The target is a GTP-binding protein from Gammaproteobacteria, and the sequence used here may represent a single domain of it. The binding site is largely helical, with histidines and arginines set among hydrophobic side chains. The binder is a 78-residue miniprotein.

Target sequence: MSLPPHDFPHLVHELPEFRERIRVLQAEDAHFARLYERYLDVSRELHGLGQDGEPLTGQAAVLASRRVHLKGVLYEMLRGD

Starting binder sequence: SKEREELVKSLIERKVDFEDKALEALRKGDPKLVDLYLEIYKDFLKAARELVKDSPYFSESDDELIEAFRKAAEAQRQ

Backbone model:
Amino acid sequence: MSLPPHDFPHLVHELPEFRERIRVLQAEDAHFARLYERYLDVSRELHGLGQDGEPLTGQAAVLASRRVHLKGVLYEMLRGD
Amino acid sequence: SKEREELVKSLIERKVDFEDKALEALRKGDPKLVDLYLEIYKDFLKAARELVKDSPYFSESDDELIEAFRKAAEAQRQ
């Protein structure tokens, strides 16, 4: 098998150095939790659209860009003091 | 400062709300409405970038997302 079985992106998977801080902020910071939920929602939707291995078009491309955008915002919160 | 932190949070929530609305319009197949929300979003970003100068929460990814929406709306008109 040339590909891993984990195709669905996950914030902890992409930012493993922040695993504990993600857990803490999700539980303790309502602002972070709301944004993280949006990240999870768009990630799930994008995964469902891309299951056939088709190229990203239209709405799927928007979801992909939004996922990257949300990840960037969450990353800056995780980096912050 | 605490006041700056609250301002930044408020601005982030507002931009994400604009993104939600633009996405809903796109899902409905209403590219004119997408364009309307994108104009509001661009104006908002201009103001936000002045209010919280050099904030990493407002970056090139905002512009990339706007372009993705614009392309998708244009495709719906085809």
């Amino acid at each position: 098998m040339s590909l891993p079985p984990h195709d669905f992106p996950h914030l902890v998977h992409e930012l493993p150095e922040f695993r504990e801080r993600i857990r803490v902020l999700q539980a303790e910071d309502a602002h972070f939790a709301r944004l993280y939920e949006r990240y999870l929602d768009v990630s799930r939707e994008l995964h469902g659209l891309g299951q056939d291995g088709e190229p990203l078009t239209g709405q799927a491309a928007v979801l992909a860009s939004r996922r990257v955008h949300l990840k960037g915002v969450l990353y800056e919160m995780l980096r912050g003091d | 400062s605490k006041e700056r932190e609250e301002l930044v949070k408020s601005l982030i929530e507002r931009k994400v709300d604009f993104e939600d609305k633009a996405l809903e319009a796109l899902r409905k197949g209403d590219p004119k409405l997408v364009d309307l929300y994108l104009e509001i979003y661009k104006d908002f970003l201009k103001a936000a970038r002045e209010l919280v100068k050099d904030s990493p929460y407002f970056s090139e990814s905002d512009d990339e997302l706007i372009e993705a929406f614009r392309k998708a709306a244009e495709a719906q008109r085809q």

The binder meets the site through its first and third helices and a loop. All structures and binding outcomes described here are computed, and none is measured. Each mutant is compared with the parent sequence, the best design up to that point.

## Mutant 1: helices and loop

In the starting binder, Glu19 pairs with target Arg66 and His69, Leu26 touches Gln59 and Val62, Tyr57 lies against Val73, Glu76 and Met77, and Phe69 rests on Val62. Glu19Asp+Leu26His+Tyr57Lys+Phe69Arg, within the binding region, is predicted to strongly disfavor binding. No reliable pose emerges. Polar or charged groups probably suit the hydrophobic surfaces poorly, but no single replacement can be blamed.

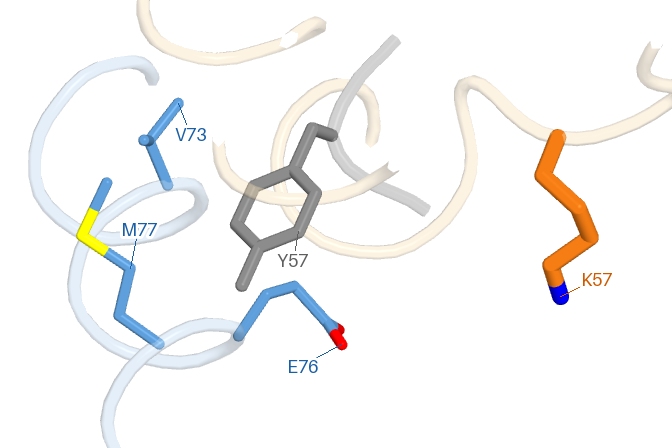
Tyr57Lys overlaid on the parent pose near target Val73, Glu76 and Met77, with the old side chain gray, the new one orange and the target blue. Each close-up shows one of several predicted models, with close polar atoms joined by dashes; the discussion ignores those that don't recur across predictions.

## Mutant 2: position 69

The Phe69Lys variant changes only the binder ring that rests on target Val62. It is predicted to be much the weaker binder and cannot be placed with confidence. Lysine is a poor partner for valine, and losing the ring may also loosen the binder's own fold.

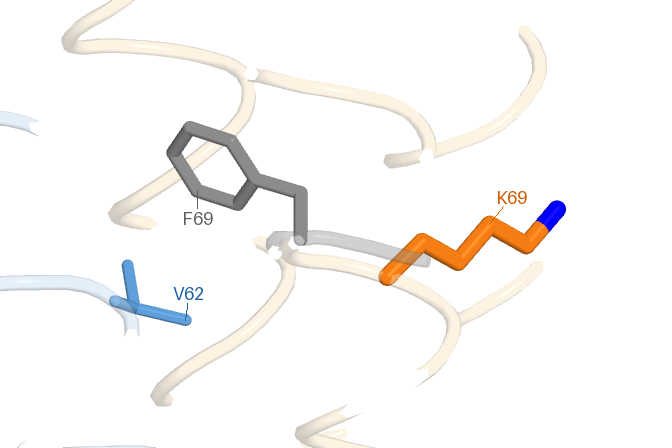
Phe69Lys beside target Val62.

## Mutant 3: position 61

Ser61Asp replaces a binder hydroxyl residue that hydrogen-bonds to target His69 and lies against it. Predicted affinity decreases relative to the parent sequence. Asp61 still touches His69, but the hydrogen bond now involves backbone, and binder Glu19 loses its own bond to that histidine. An added carboxylate seems to disturb this polar network.

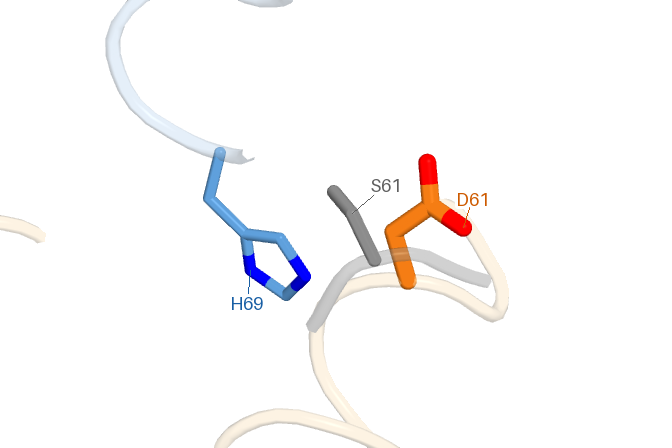
Ser61Asp beside target His69.

## Mutant 4: position 72

Binder Ala72 sits against target Gly58. Carrying Ala72Glu, the binder is expected to attach less firmly. Glu72 extends to Gln59 and Val62 as well, while binder Lys9 gains a salt bridge to Asp29 and Asp62 a hydrogen bond to His69. The added contacts do not explain the decline, although a long, charged side chain may fit badly where a methyl group allows close approach.

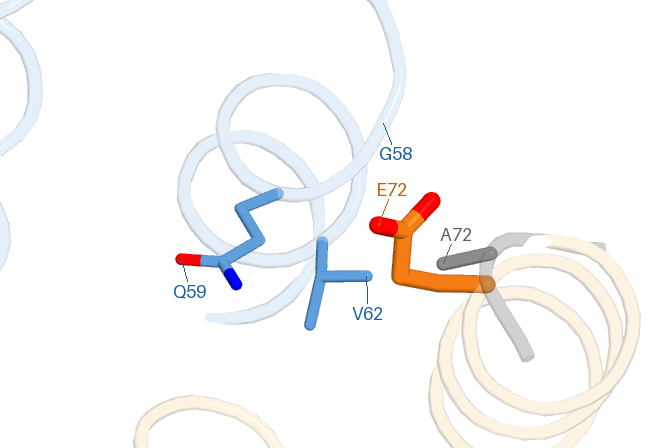
Ala72Glu with target Gly58, Gln59 and Val62.

## Mutant 5: position 56

Pro56, in the binder's loop, leans on target Glu76. Pro56Asp is predicted to disfavor binding. It brings two negative charges together, and their repulsion is a likely cause, perhaps along with the loss of proline's rigidity. The binder's first helix also shifts its contacts: Glu6 and Lys9 gain partners, but Ile12 leaves target His31, and Lys15 and Glu19 leave His69.

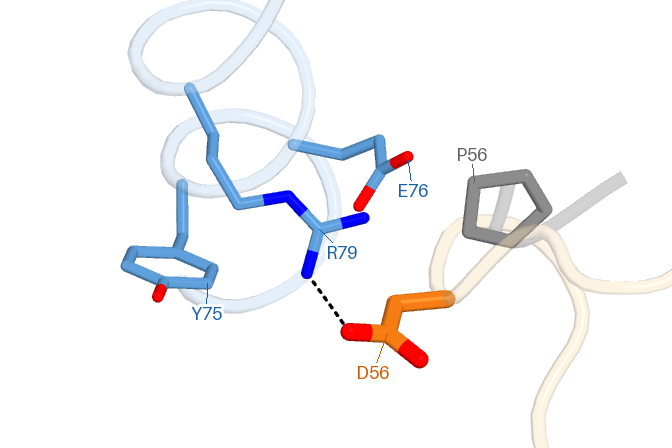
Pro56Asp with target Tyr75, Glu76 and Arg79.

## Mutant 6: position 41

The Tyr41Phe variant removes a hydroxyl from the binder's second helix, where the tyrosine only grazes target His69. In the prediction it is neither stronger nor weaker, and it is not retained. Phe41 makes no consistent contact with the target, so the hydroxyl appears to contribute little.

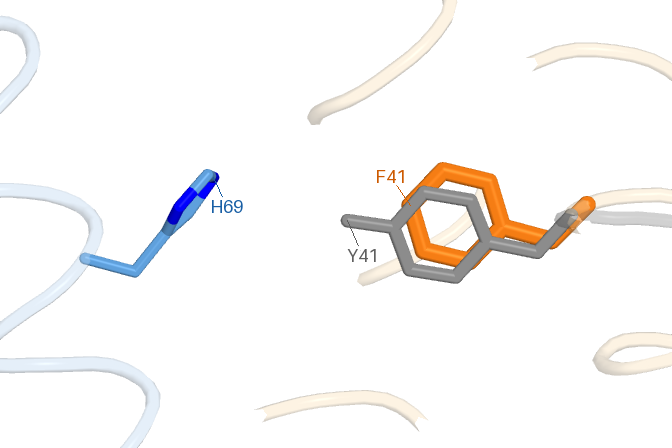
Tyr41Phe near target His69.

## Mutant 7: position 72 again

Ala72Met puts a long, uncharged side chain in place of the binder methyl facing target Gly58. Predicted affinity falls sharply. Met72 touches Gly58 and Val62, but binder Leu26 loses both its backbone hydrogen bond and its packing with Gln59. Ile12 also leaves His31, although Glu6, Lys9 and Glu13 gain contacts. Since glutamate and methionine both do worse here, size is the likely shared problem.

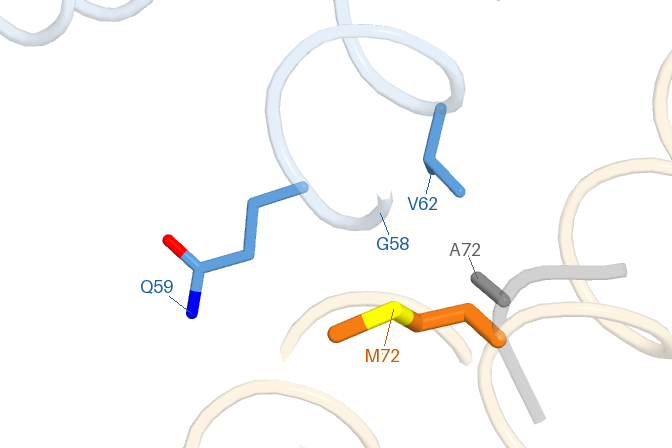
Ala72Met with target Gly58, Gln59 and Val62.

## Mutant 8: first and third helices

Binder Val16 touches target Leu35 and Arg38, Leu26 touches Gln59 and Val62, Arg27 pairs with Glu45, and Ala68 meets Val62. Carrying Val16Arg+Leu26Phe+Arg27Tyr+Ala68Leu, the binder is expected to attach far less firmly. The pose becomes uncertain. Positive charge near Arg38, loss of the Glu45 salt bridge and crowding around Val62 could each contribute.

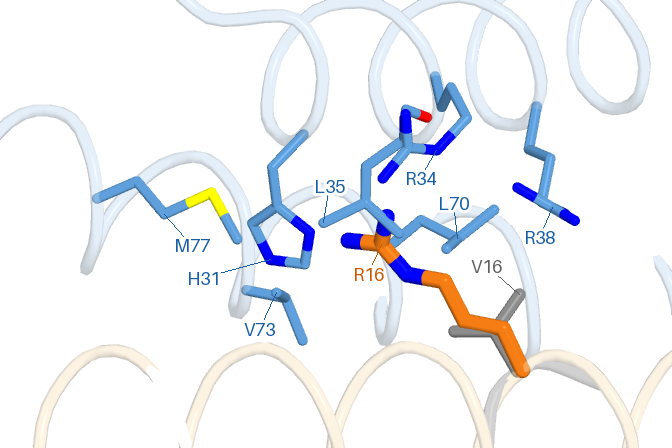
Val16Arg overlaid on the parent pose, with target Leu35, Arg38 and surrounding residues.

## Mutant 9: position 13

Binder Glu13 lies against target His31, hydrogen-bonds to it and forms a salt bridge with Arg34. Glu13Asp is predicted to favor binding, and this mutant becomes the parent sequence. Asp13 gives up the packing but keeps both polar interactions, and binder Lys9 gains a backbone hydrogen bond with His31. The shorter acid may hold the same partners with less flexibility to lose, while letting the helix settle against the histidine.

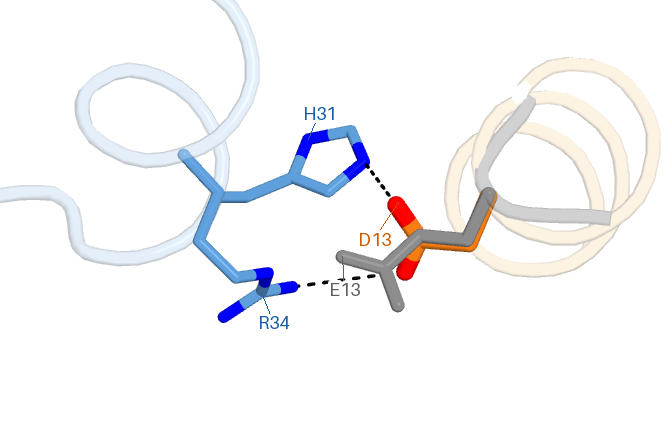
Glu13Asp with target His31 and Arg34.

## Mutant 10: position 16

The Val16Leu variant, built on the new parent sequence, enlarges the binder residue touching target Leu35 and Arg38. Its predicted binding is about the same, and valine stays. Leu16 additionally reaches Leu70, and binder Asp62 meets His69, but Ile12 loses Leu35 and Lys9 loses its backbone bond with His31. The gains and losses plausibly cancel.

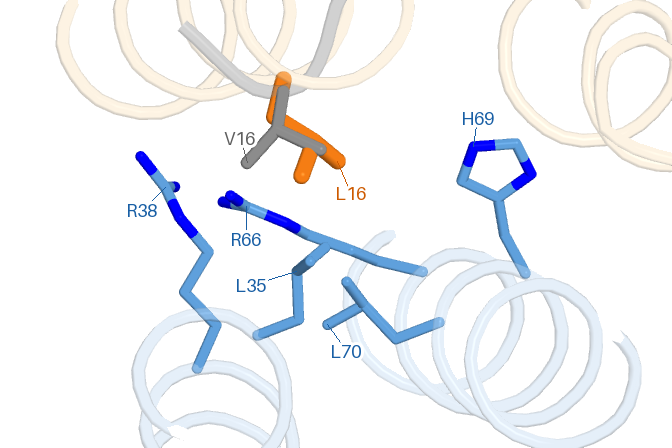
Val16Leu with target Leu35, Arg38, Arg66, His69 and Leu70.

## Mutant 11: positions 8, 9, 19 and 61

Binder Val8 has no regular target partner, Lys9 contacts His31, Glu19 pairs with Arg66 and His69, and Ser61 bonds to His69. With Val8Ile+Lys9Arg+Glu19Gln+Ser61Thr, predicted affinity increases, and all of these replacements pass into the parent sequence.

Ile8 remains out of steady contact. Arg9 forms a salt bridge with target Asp29 and still lies against His31, though without the backbone bond. Gln19 hydrogen-bonds to Arg66 and His69, so a neutral amide can serve where the salt bridge was. Thr61 preserves the interactions of serine. Binder Ile12 gains Val73 and Asp62 gains His69, while Lys15 leaves His69. The conservative changes may refine the fit together, but none can be credited alone.

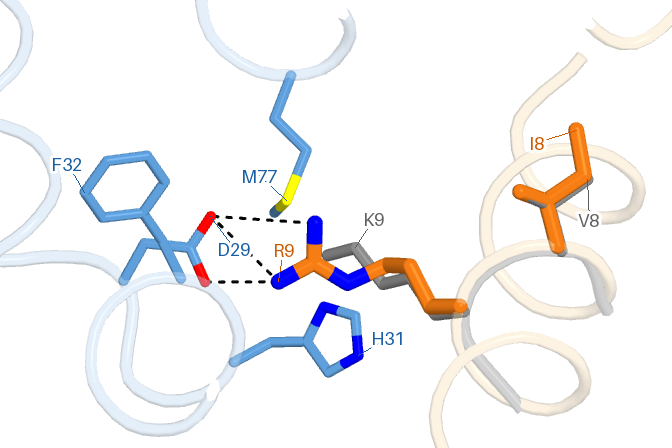
Lys9Arg and Val8Ile with target Asp29, His31, Phe32 and Met77.

## Mutant 12: position 62

Binder Asp62 now rests against target His69. Carrying Asp62Glu, the binder is expected to attach less firmly. Glu62 keeps that contact, and binder Arg9 and Lys15 gain hydrogen bonds to His31 and His69, respectively. These contacts do not account for the decline; the longer side chain may simply be harder to accommodate.

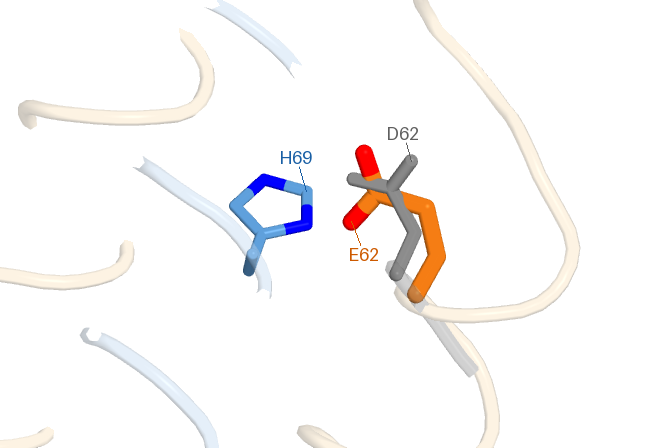
Asp62Glu beside target His69.

## Mutant 13: position 62 again

Asp62Tyr exchanges the same binder acid beside target His69 for an aromatic ring. It is predicted to strongly disfavor binding and yields no dependable pose. Together with the glutamate result, this suggests that the position has little room for anything larger than aspartate.

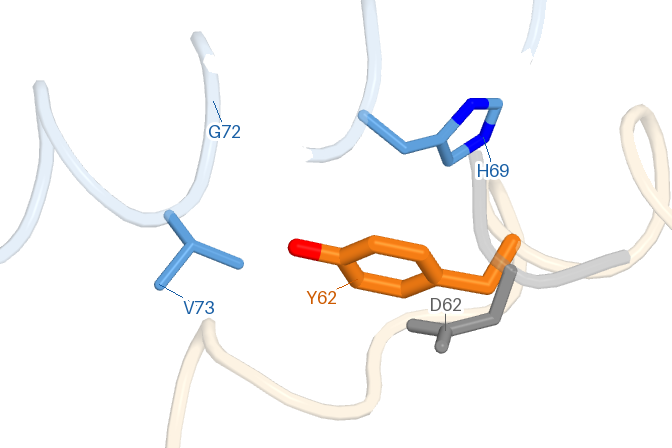
Asp62Tyr with target His69, Gly72 and Val73.

## Mutant 14: position 12

The Ile12Asn variant alters the binder residue that spans target Leu35 and Val73. It is predicted to be by far the weaker binder. Asn12 only brushes Val73 and Met77, and new contacts from binder Asp13 to His31, Lys15 to His69 and Asp17 to Arg34 do not compensate. A small polar amide probably leaves this hydrophobic patch poorly covered.

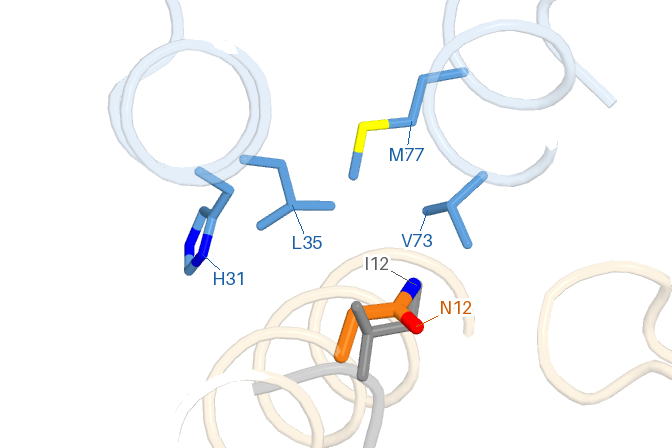
Ile12Asn with target His31, Leu35, Val73 and Met77.

## Mutant 15: positions 13, 16, 26 and 69

Binder Asp13 engages target His31 and Arg34, Val16 touches Arg38, Leu26 meets Gln59 and Val62, and Phe69 also meets Val62. With Asp13Asn+Val16Arg+Leu26Val+Phe69Leu, predicted affinity drops steeply, and the complex has no well-defined pose. The mutant removes the charge paired with Arg34, again places arginine near Arg38, and shrinks side chains around Val62. These possible causes cannot be separated.

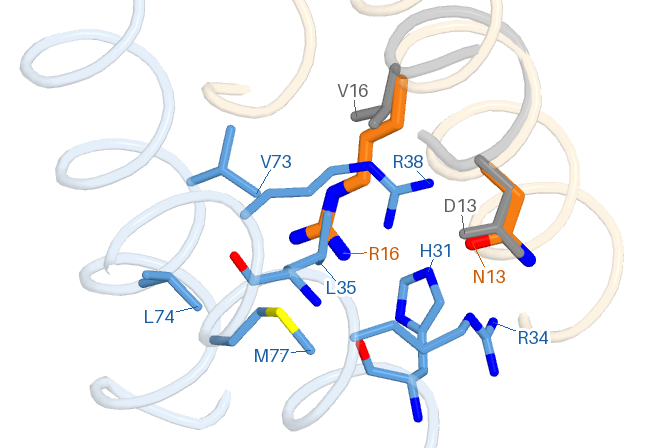
Val16Arg and Asp13Asn overlaid on the parent pose near target His31, Arg34, Leu35 and Arg38.

## Mutant 16: positions 13, 20, 56 and 68

Binder Asp13 pairs with target Arg34 and bonds to His31, Asp20 bridges Arg38 and Arg66, Pro56 touches Glu76, and Ala68 touches Val62. Carrying Asp13Ser+Asp20Ser+Pro56Phe+Ala68Val, the binder is expected to attach much less firmly. No trustworthy pose results. Removing the acids that face the target's arginines is a plausible cause, though added bulk at the other positions may also matter.

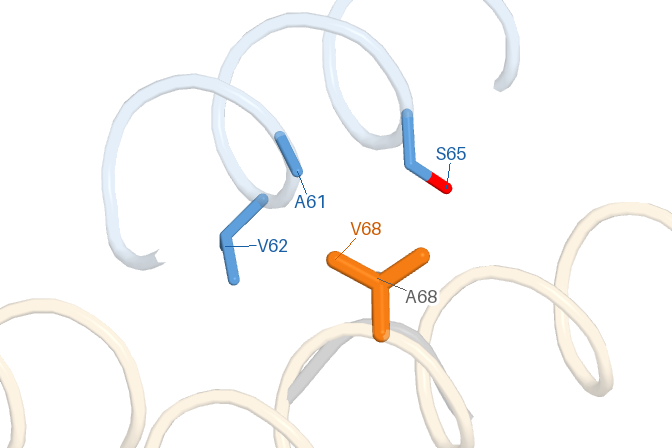
Ala68Val overlaid on the parent pose near target Ala61, Val62 and Ser65.

## The resulting design

The best design is mutant 11, which differs from the start by Val8Ile+Lys9Arg+Glu13Asp+Glu19Gln+Ser61Thr. It is predicted to bind far better than the starting binder, with a confidently modelled interface.

Final binder sequence: SKEREELIRSLIDRKVDFQDKALEALRKGDPKLVDLYLEIYKDFLKAARELVKDSPYFSETDDELIEAFRKAAEAQRQ

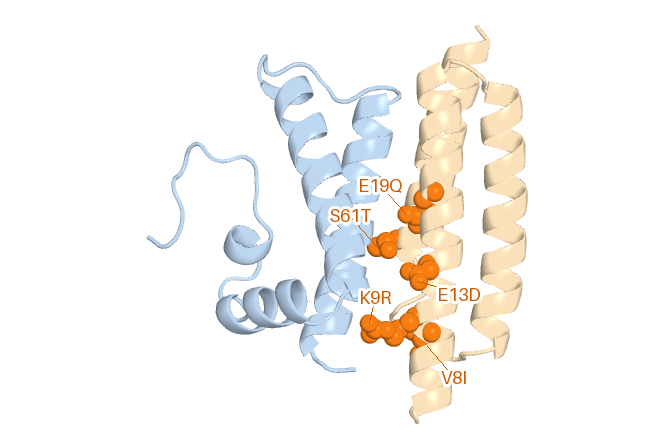
The final complex, with the target pale blue, the binder pale orange and side chains that differ from the start as orange spheres.

On hydrophobic parts of the site, the predictions favor matching binder side chains: Ile12 against target Leu35 and Val73, and Phe69 against Val62. Valine and leucine serve equally at binder position 16. Binder Leu23, Leu26, Tyr57 and Leu65 complete the modelled packing, though none is tested alone.

Across the polar parts, the favored design places binder Asp13, preferred over glutamate, against target His31 and Arg34. Binder Asp20 faces Arg38 and Arg66, while Arg9 and Arg27 answer the acids Asp29 and Glu45. Target His69 is surrounded by the neutral hydrogen-bonding residues Gln19 and Thr61 and the compact Asp62.

The predictions disfavor larger side chains at binder positions 62 and 72, aspartate at 61 or in place of Pro56 near target Glu76, and polar substitutes for Ile12 or Phe69. Extra contacts alone do not raise predicted affinity, and the gains here come from conservative replacements that preserve the hydrophobic packing.